The target is a CheW-like domain-containing protein from the bacterial family Desulfocapsaceae, and the sequence used here may be just one domain of it. The binder is a 118-residue nanobody.

Target sequence: MSTLPQTSPEVAMIMANTPPIDGWNIYWLISKRQVEYILTDIAKLPPSAEHPHLERAQYQEEMLPVVSLEKHFGLEESTSVSSYRYIVTKSPTPEGKLVKAILRFSHPIRVRKLNFNSVTAQHTGLRENAAHILGAFTLPDNQLVIIPDIPGILQRS

Starting nanobody: QVQLVESGGGLVRPGGSLRLSCAASGSRGVFLFSGWYRQAPGKQRELVARINHDDDTEYADSVKGRFTISRDNAKNAVYLQMNSLKPEDTAVYYCNALSLADIIKFYWGQGTQVTVSS

Here is the predicted structure of the unmutated complex.
């Protein structure tokens, strides 16, 4: 006899810096475990050969690429942002390695517990054909929540 | 680039049935969800039915029990089976889909007319 327990992991929901798209408010979602640190300022450096289209920033003794999810996914970015903040993330690859990157954001982060009844099944099909999205779903009030494949995004930059 | 093409609309008597089809062309898309909206003259466009990648469905209250949305991934198509049609179902029906291919973008078809009258 076996059962698959249902879990409600803590996640960080980040409002995308983009106007609503066809009435949908876009949110990025990552696991709270992916959040290593939050920076209020960074010293940007020019791209490296590894990621020639991404700026870098120093975090501790590492030089990490700085990613705008909006730019990567072709979303219009709002020009009214007065300041950015930055999330140092750590993300597993399919091979099991941890990859670090800095995500740029402009809106407060909400930490929540969410029920992911069917999200994992969607990930398999999406990974093969999607623009580096592990999953996506909707919430009430026209919220479209997107789970980015951060390691995959870095391979394309 | 993706184009959505609706078909299957037409004139039908009350109580009749129609099956609408929406096929994506141009490239194989990855769609998180697809749906049908409708717009009657002088009214705002409203959601009729939506189906996500995981086959979860959502229906407007006015069509529950009469309409069924389904999809065929091999054909990259979504369908709306409309049974027990009423004059109030008369509208232009639009399919819509969210593409997650290279960019995140919503696509809309051009619409197909459904007319229910005696």

The site spans strands bearing the target's W24, W28, A136 to T138, L144 and I146, helical positions H72, F73 and Q122, and loops that include I21, D22, G74, L75 and much of the stretch from G125 to I133. Residues are numbered sequentially along each chain, without an antibody numbering scheme. All structures and binding outcomes here come from computation, and none has been measured.

The starting nanobody, which has no reliable modelled pose, serves as the current lead. The first candidate makes the edit D102->P in CDR3, and the predicted effect is to improve binding. The nanobody now settles on the target, with P102 grazing the target's H72 and F73. So light a contact seems unlikely to explain the gain alone. Proline removes a negative charge and restricts the backbone, which may help hold the loop in a useful shape. The edit is carried forward.

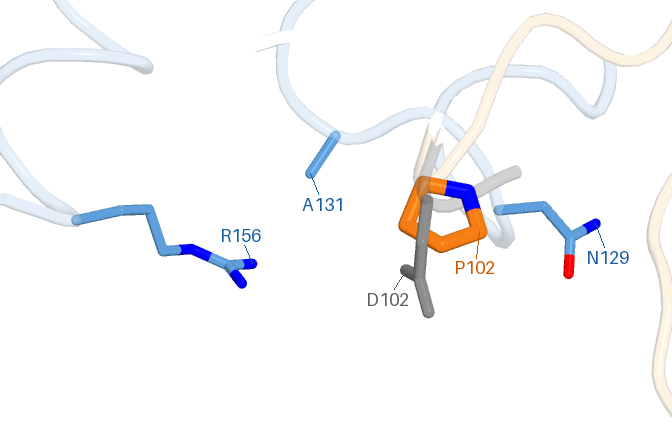
D102->P near the target's N129, A131 and R156, with the old side chain in gray, the new one in orange and target residues in blue. Dashes in these pictures mark polar contacts in a single prediction; the description keeps to bonds found in a majority of the models.

The next candidate pairs R50->Y with D54->N, both in CDR2, and is predicted to lose a great deal of affinity. In the current lead, R50 brushes the target's W24 and D54 rests against the target's Q122. With both charges removed, the nanobody no longer finds a convincing pose. Either edit could be responsible, and both are dropped.

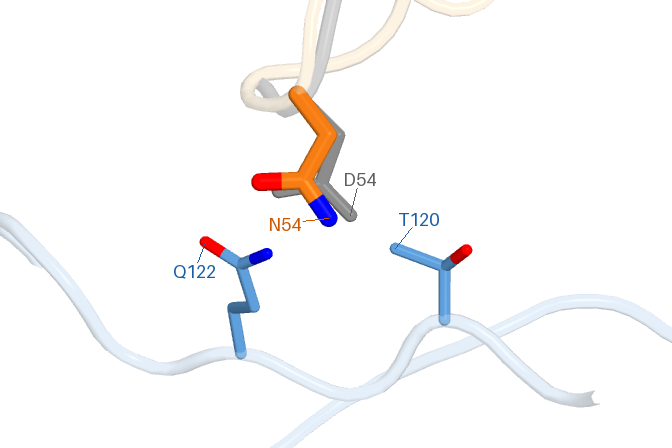
D54->N beside the target's T120 and Q122, with the variant laid onto the earlier design's pose.

With V30->F in CDR1, predicted binding strength seems higher than for the current lead. Valine lies against the target's G125, whereas phenylalanine packs against the target's L126. A leucine side chain offers more greasy surface than a glycine, and the larger ring plausibly has the reach to use it. F30 joins P102 in the current lead.

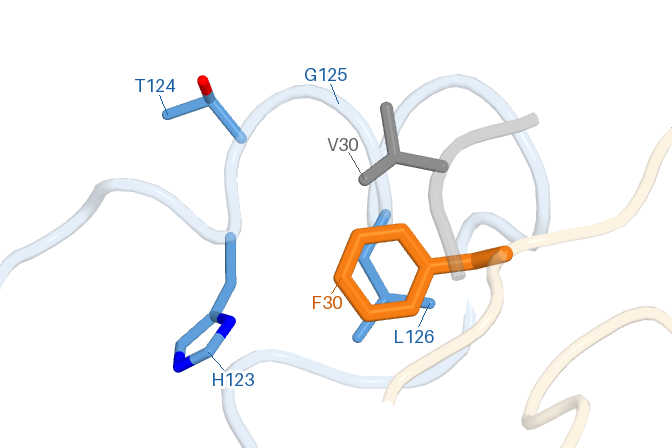
V30->F alongside the target's H123, T124, G125 and L126.

What F106->R in CDR3 does to modelled binding is reduce it. Phenylalanine covers the target's I21, D22 and W24, while arginine keeps only D22, with which it forms a salt bridge. Elsewhere, the binder's W108 loses its hydrogen bond and packing with D22, and the binder's L32 takes over from its L98 against the target's L144. An exposed salt bridge competes with water, and this one apparently cannot repay what is lost. F106 stays.

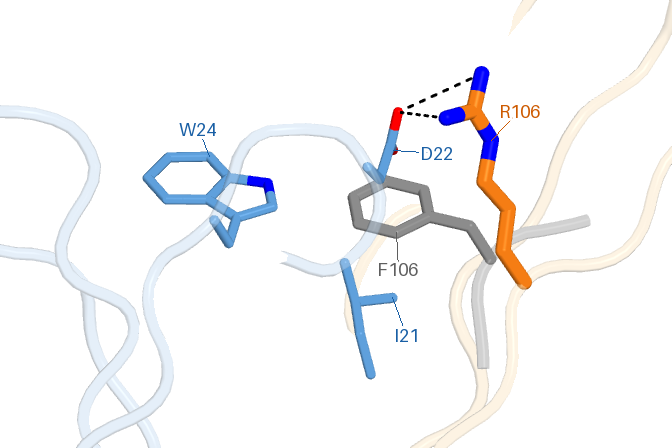
F106->R next to the target's I21, D22 and W24.

Back in CDR1, the F30->M candidate is expected to lose affinity. Where the ring sits firmly on the target's L126, methionine only skims L126 and N129. Both side chains are hydrophobic, so the difference probably lies in shape, with a broad, rigid ring covering this spot better than a thin, flexible chain. The current lead keeps F30.

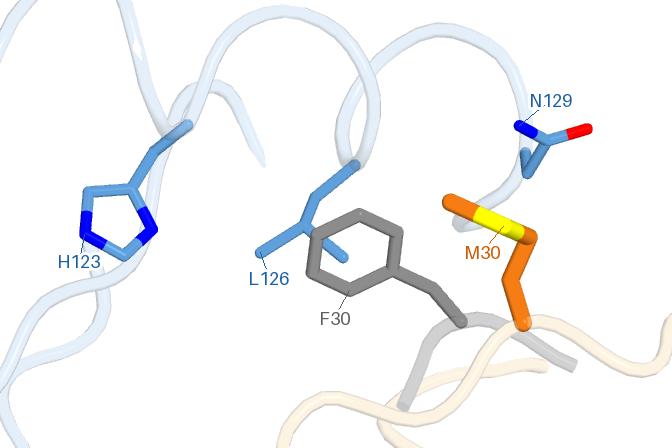
F30->M with the target's H123, L126 and N129.

For I104->V in CDR3, computed binding strength comes out lower than for the current lead. Isoleucine nestles among the target's W28, F73, L75 and I146, and its backbone hydrogen-bonds to the backbone of F73. Valine, one carbon smaller, keeps that bond and most of the packing but no longer reaches W28. It likely leaves this hydrophobic pocket underfilled, and the edit is set aside.

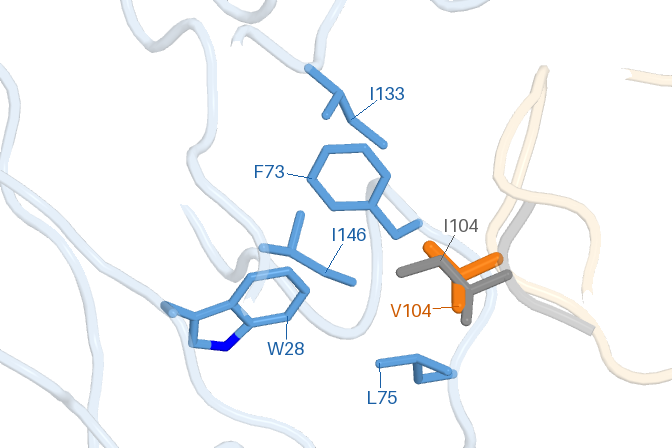
I104->V among the target's W28, F73, L75, I133 and I146.

At the same position, I104->W sharply reduces predicted binding. Isoleucine's packing and backbone bond give way to a model with no dependable pose. Tryptophan is hydrophobic too, but its double ring is probably too bulky for the space between the target's W28, F73, L75 and I146. The current lead is unchanged.

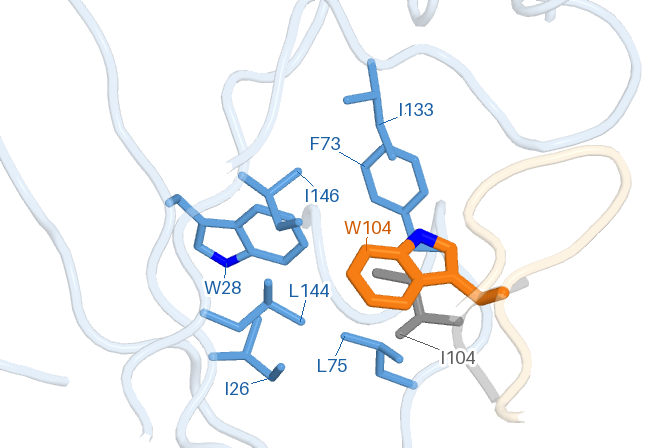
I104->W with the target's I26, W28, F73, L75, I133, L144 and I146.

The I104->R candidate is predicted to lose much of its affinity. Again, no pose can be trusted. Arginine would bring a long, charged side chain into the nonpolar cluster that isoleucine occupies, where shedding its water would be costly. Together, these substitutions suggest a pocket that is selective for both size and chemistry, and I104 remains.

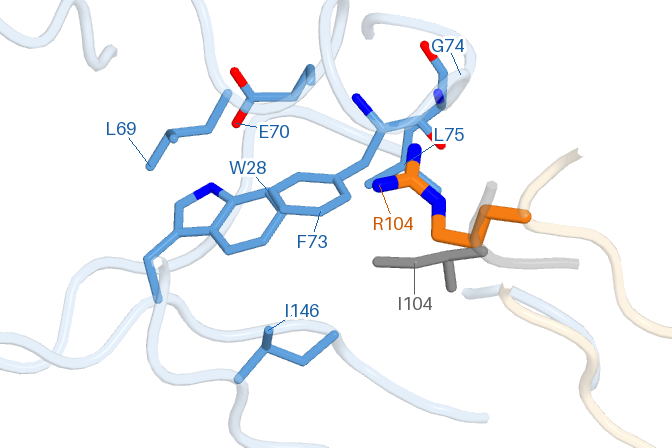
I104->R near the target's W28, F73, L75 and I146, with the variant laid onto the earlier design's pose.

With L32->H in CDR1, modelled binding appears weaker than for the current lead. Leucine packs against the target's A136, but histidine lies against the target's L126 instead. The binder's F33 moves from the target's W24 to A136 and F137, and the binder's E58 gains a hydrogen bond to the target's T138. Meanwhile, the binder's A101 and F106 lose touch with the target's A130 and D22, respectively. The more polar ring seems to rearrange the interface for a net loss, so it is not kept.

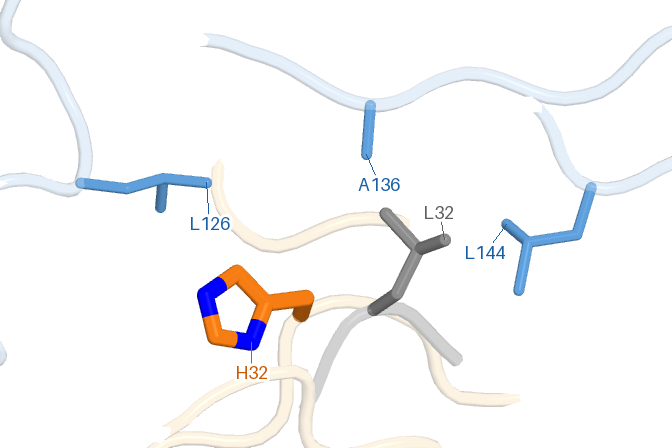
L32->H near the target's L126, A136 and L144.

Another candidate combines L100->F and I103->L in CDR3, and the predicted effect is a steep drop in binding. In the current lead, L100 contacts the target's L126 and I133, while I103 contacts the target's F73 and G74. The variant has no well-defined pose, even though both positions remain hydrophobic. Extra bulk at 100 or altered branching at 103 might disturb the loop, but the two cannot be separated here. Neither is retained.

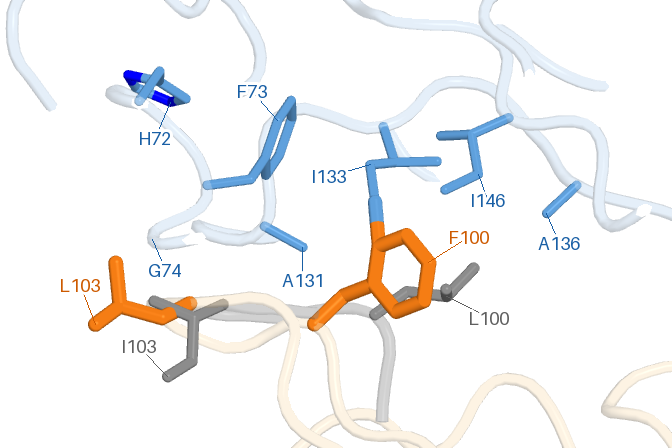
L100->F and I103->L with the target's H72, F73, G74, A131, I133, A136 and I146.

The L32->I candidate loses affinity in the prediction. Isoleucine makes only glancing contact with the target's A136, where leucine packs properly. The binder also loses L98's contact with the target's L144, I104's with the target's I146, and W108's hydrogen bond to the target's D22. Moving the branch closer to the backbone may change how the whole nanobody sits, even at the same side-chain size. The edit is discarded.

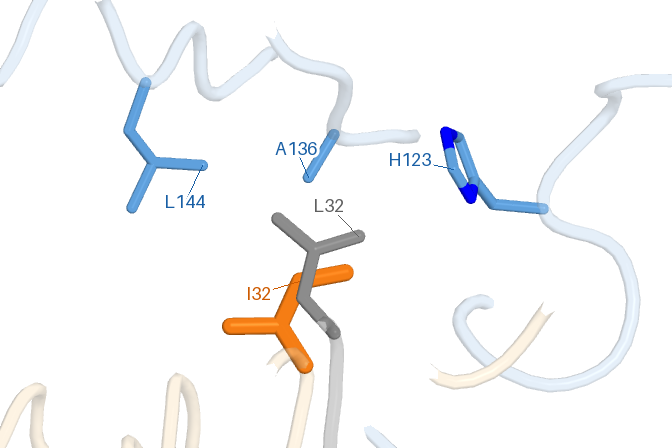
L32->I beside the target's H123, A136 and L144.

For L32->Y in CDR1 together with F106->Q in CDR3, predicted binding strength is far higher than for the current lead. Tyrosine extends leucine's contact with the target's A136 to T138 and L144 as well. Glutamine keeps the target's I21 but gives up D22 and W24. The pose shifts, and the target's D22 finds new partners: a hydrogen bond from the binder's framework residue Y37 and a salt bridge from its R50. In exchange, the binder's W108 loses its bond to D22, and its L98 and I103 leave the target's L144 and G74, respectively.

A plausible reading is that tyrosine spans the strand surface better than leucine, isoleucine or histidine, while glutamine leaves room around D22. Neither edit is tested alone, so the credit is shared, and both enter the current lead.

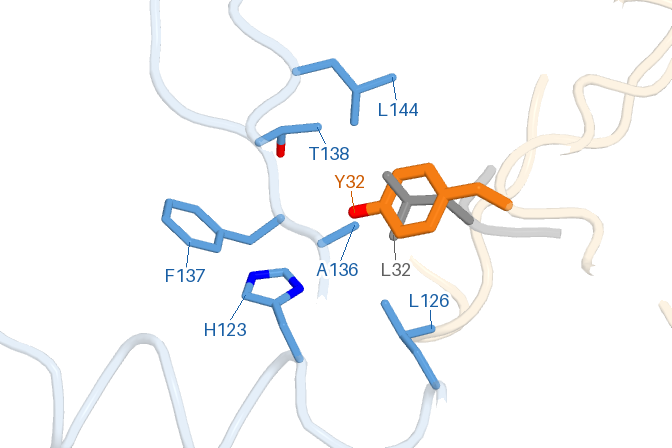
L32->Y with the target's H123, L126, A136, F137, T138 and L144.

What I103->R in CDR3 does to predicted binding is essentially nothing. Both side chains pack against the target's F73. Arginine can presumably lay its hydrocarbon stem on the ring and keep its charge in water, which suggests that this position is more exposed than neighboring 104. With no clear gain, I103 stays.

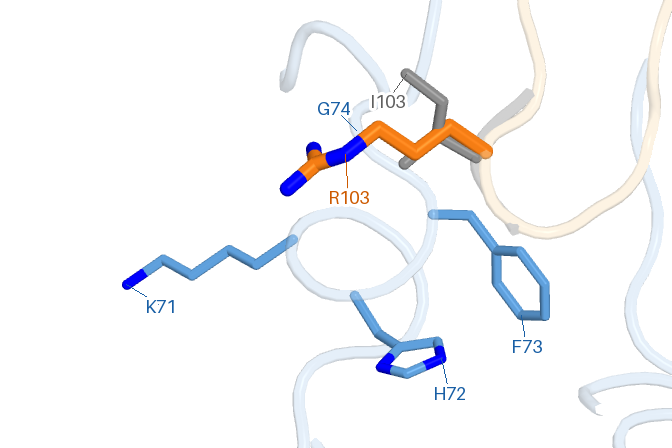
I103->R next to the target's K71, H72, F73 and G74.

The F33->I candidate, edited in CDR1, is expected to give up affinity. Either side chain contacts the target's W24, so the contacts alone do not explain the result. An aromatic ring may simply fit against tryptophan better than a branched chain does. F33 is retained.

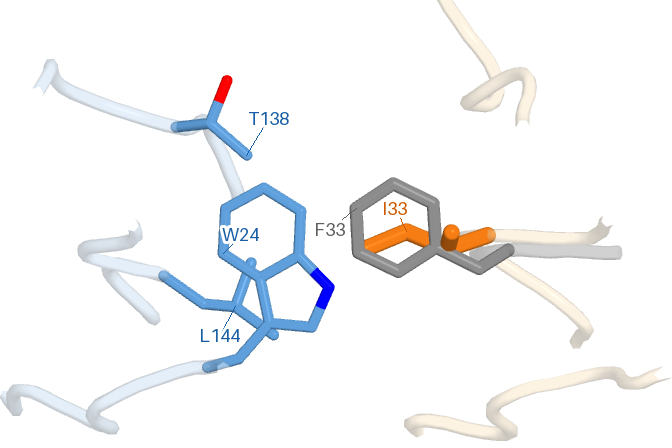
F33->I near the target's W24, T138 and L144.

With Q106->L in CDR3, computed binding strength seems about level with the current lead. Leucine keeps glutamine's contact with the target's I21 and adds the target's D22, which also gains a hydrogen bond from the binder's N96. These extra contacts bring no clear benefit, suggesting that in this pose the position accepts either a polar or a nonpolar side chain of moderate size. Q106 remains.

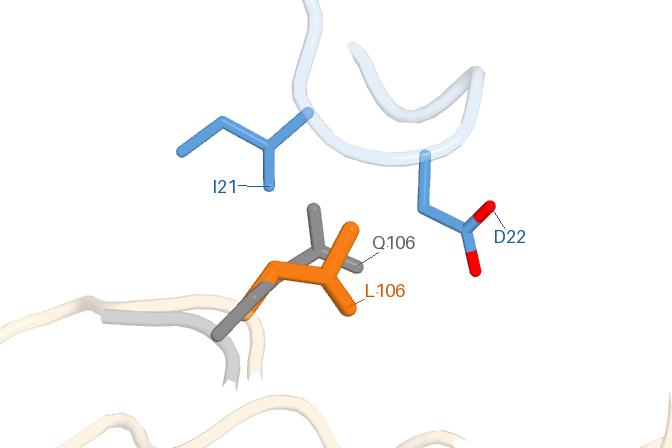
Q106->L beside the target's I21 and D22.

The predicted effect of N52->L in CDR2 is to reduce binding greatly. Neither side chain makes a lasting contact with the target. Elsewhere, the binder's F33 gains contact with the target's D22, and the binder's L100 loses the target's I146. These shifts hardly account for so large a drop. Asparagine often stabilizes a turn through local hydrogen bonds, so it may be supporting the shape of CDR2. The edit is dropped.

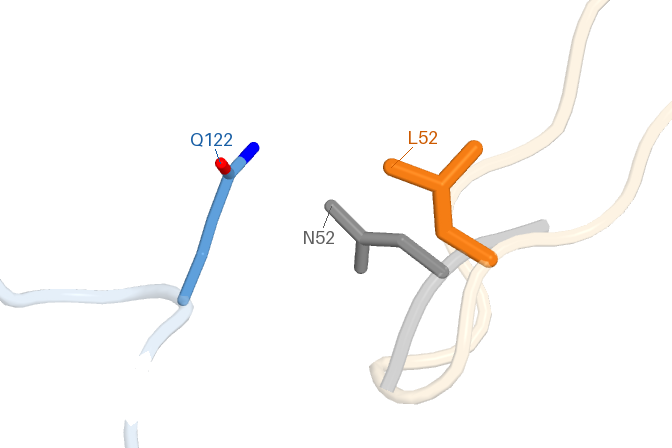
N52->L with the target's Q122.

The best design overall carries V30->F, L32->Y, D102->P and F106->Q. It is predicted to bind far better than the starting nanobody, with a confidently modelled interface.

Final nanobody: QVQLVESGGGLVRPGGSLRLSCAASGSRGFFYFSGWYRQAPGKQRELVARINHDDDTEYADSVKGRFTISRDNAKNAVYLQMNSLKPEDTAVYYCNALSLAPIIKQYWGQGTQVTVSS

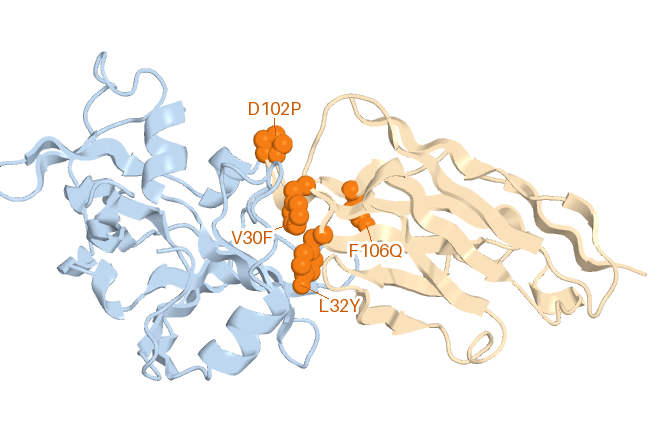
The whole final complex, with the target in pale blue, the binder in pale orange and side chains that differ from the start as orange spheres.

Against this target, the predictions favor a snug hydrophobic anchor in CDR3. The binder's I104 fills the pocket formed by the target's W28, F73, L75 and I146 and makes a backbone hydrogen bond to F73. Around it, the binder's L100, A101 and I103 rest on the target's I146, A130 and F73, respectively, and proline is preferred to aspartate at 102. In CDR1, the predictions favor aromatic rings: F30 on the target's L126, A130 and I133, Y32 across the target's A136, T138 and L144, and F33 on the target's W24.

Polar contacts complete the modelled interface. The target's D22 takes a hydrogen bond from the binder's Y37 and a salt bridge from its R50, which also packs on the target's W24, while the binder's H53 hydrogen-bonds to the backbone of the target's G125. There is some latitude in the final pose at binder position 103, which accepts arginine, and at 106, where glutamine or leucine can meet the target's I21.

The predictions argue against a smaller, much bulkier or charged side chain at binder position 104, and against giving up the rings at 30 and 33. They also disfavor histidine or isoleucine at 32, arginine at 106 in the earlier pose, and the paired edits tried at 50 and 54 and at 100 and 103. And they favor keeping the binder's N52, which appears to matter even without a steady contact with the target.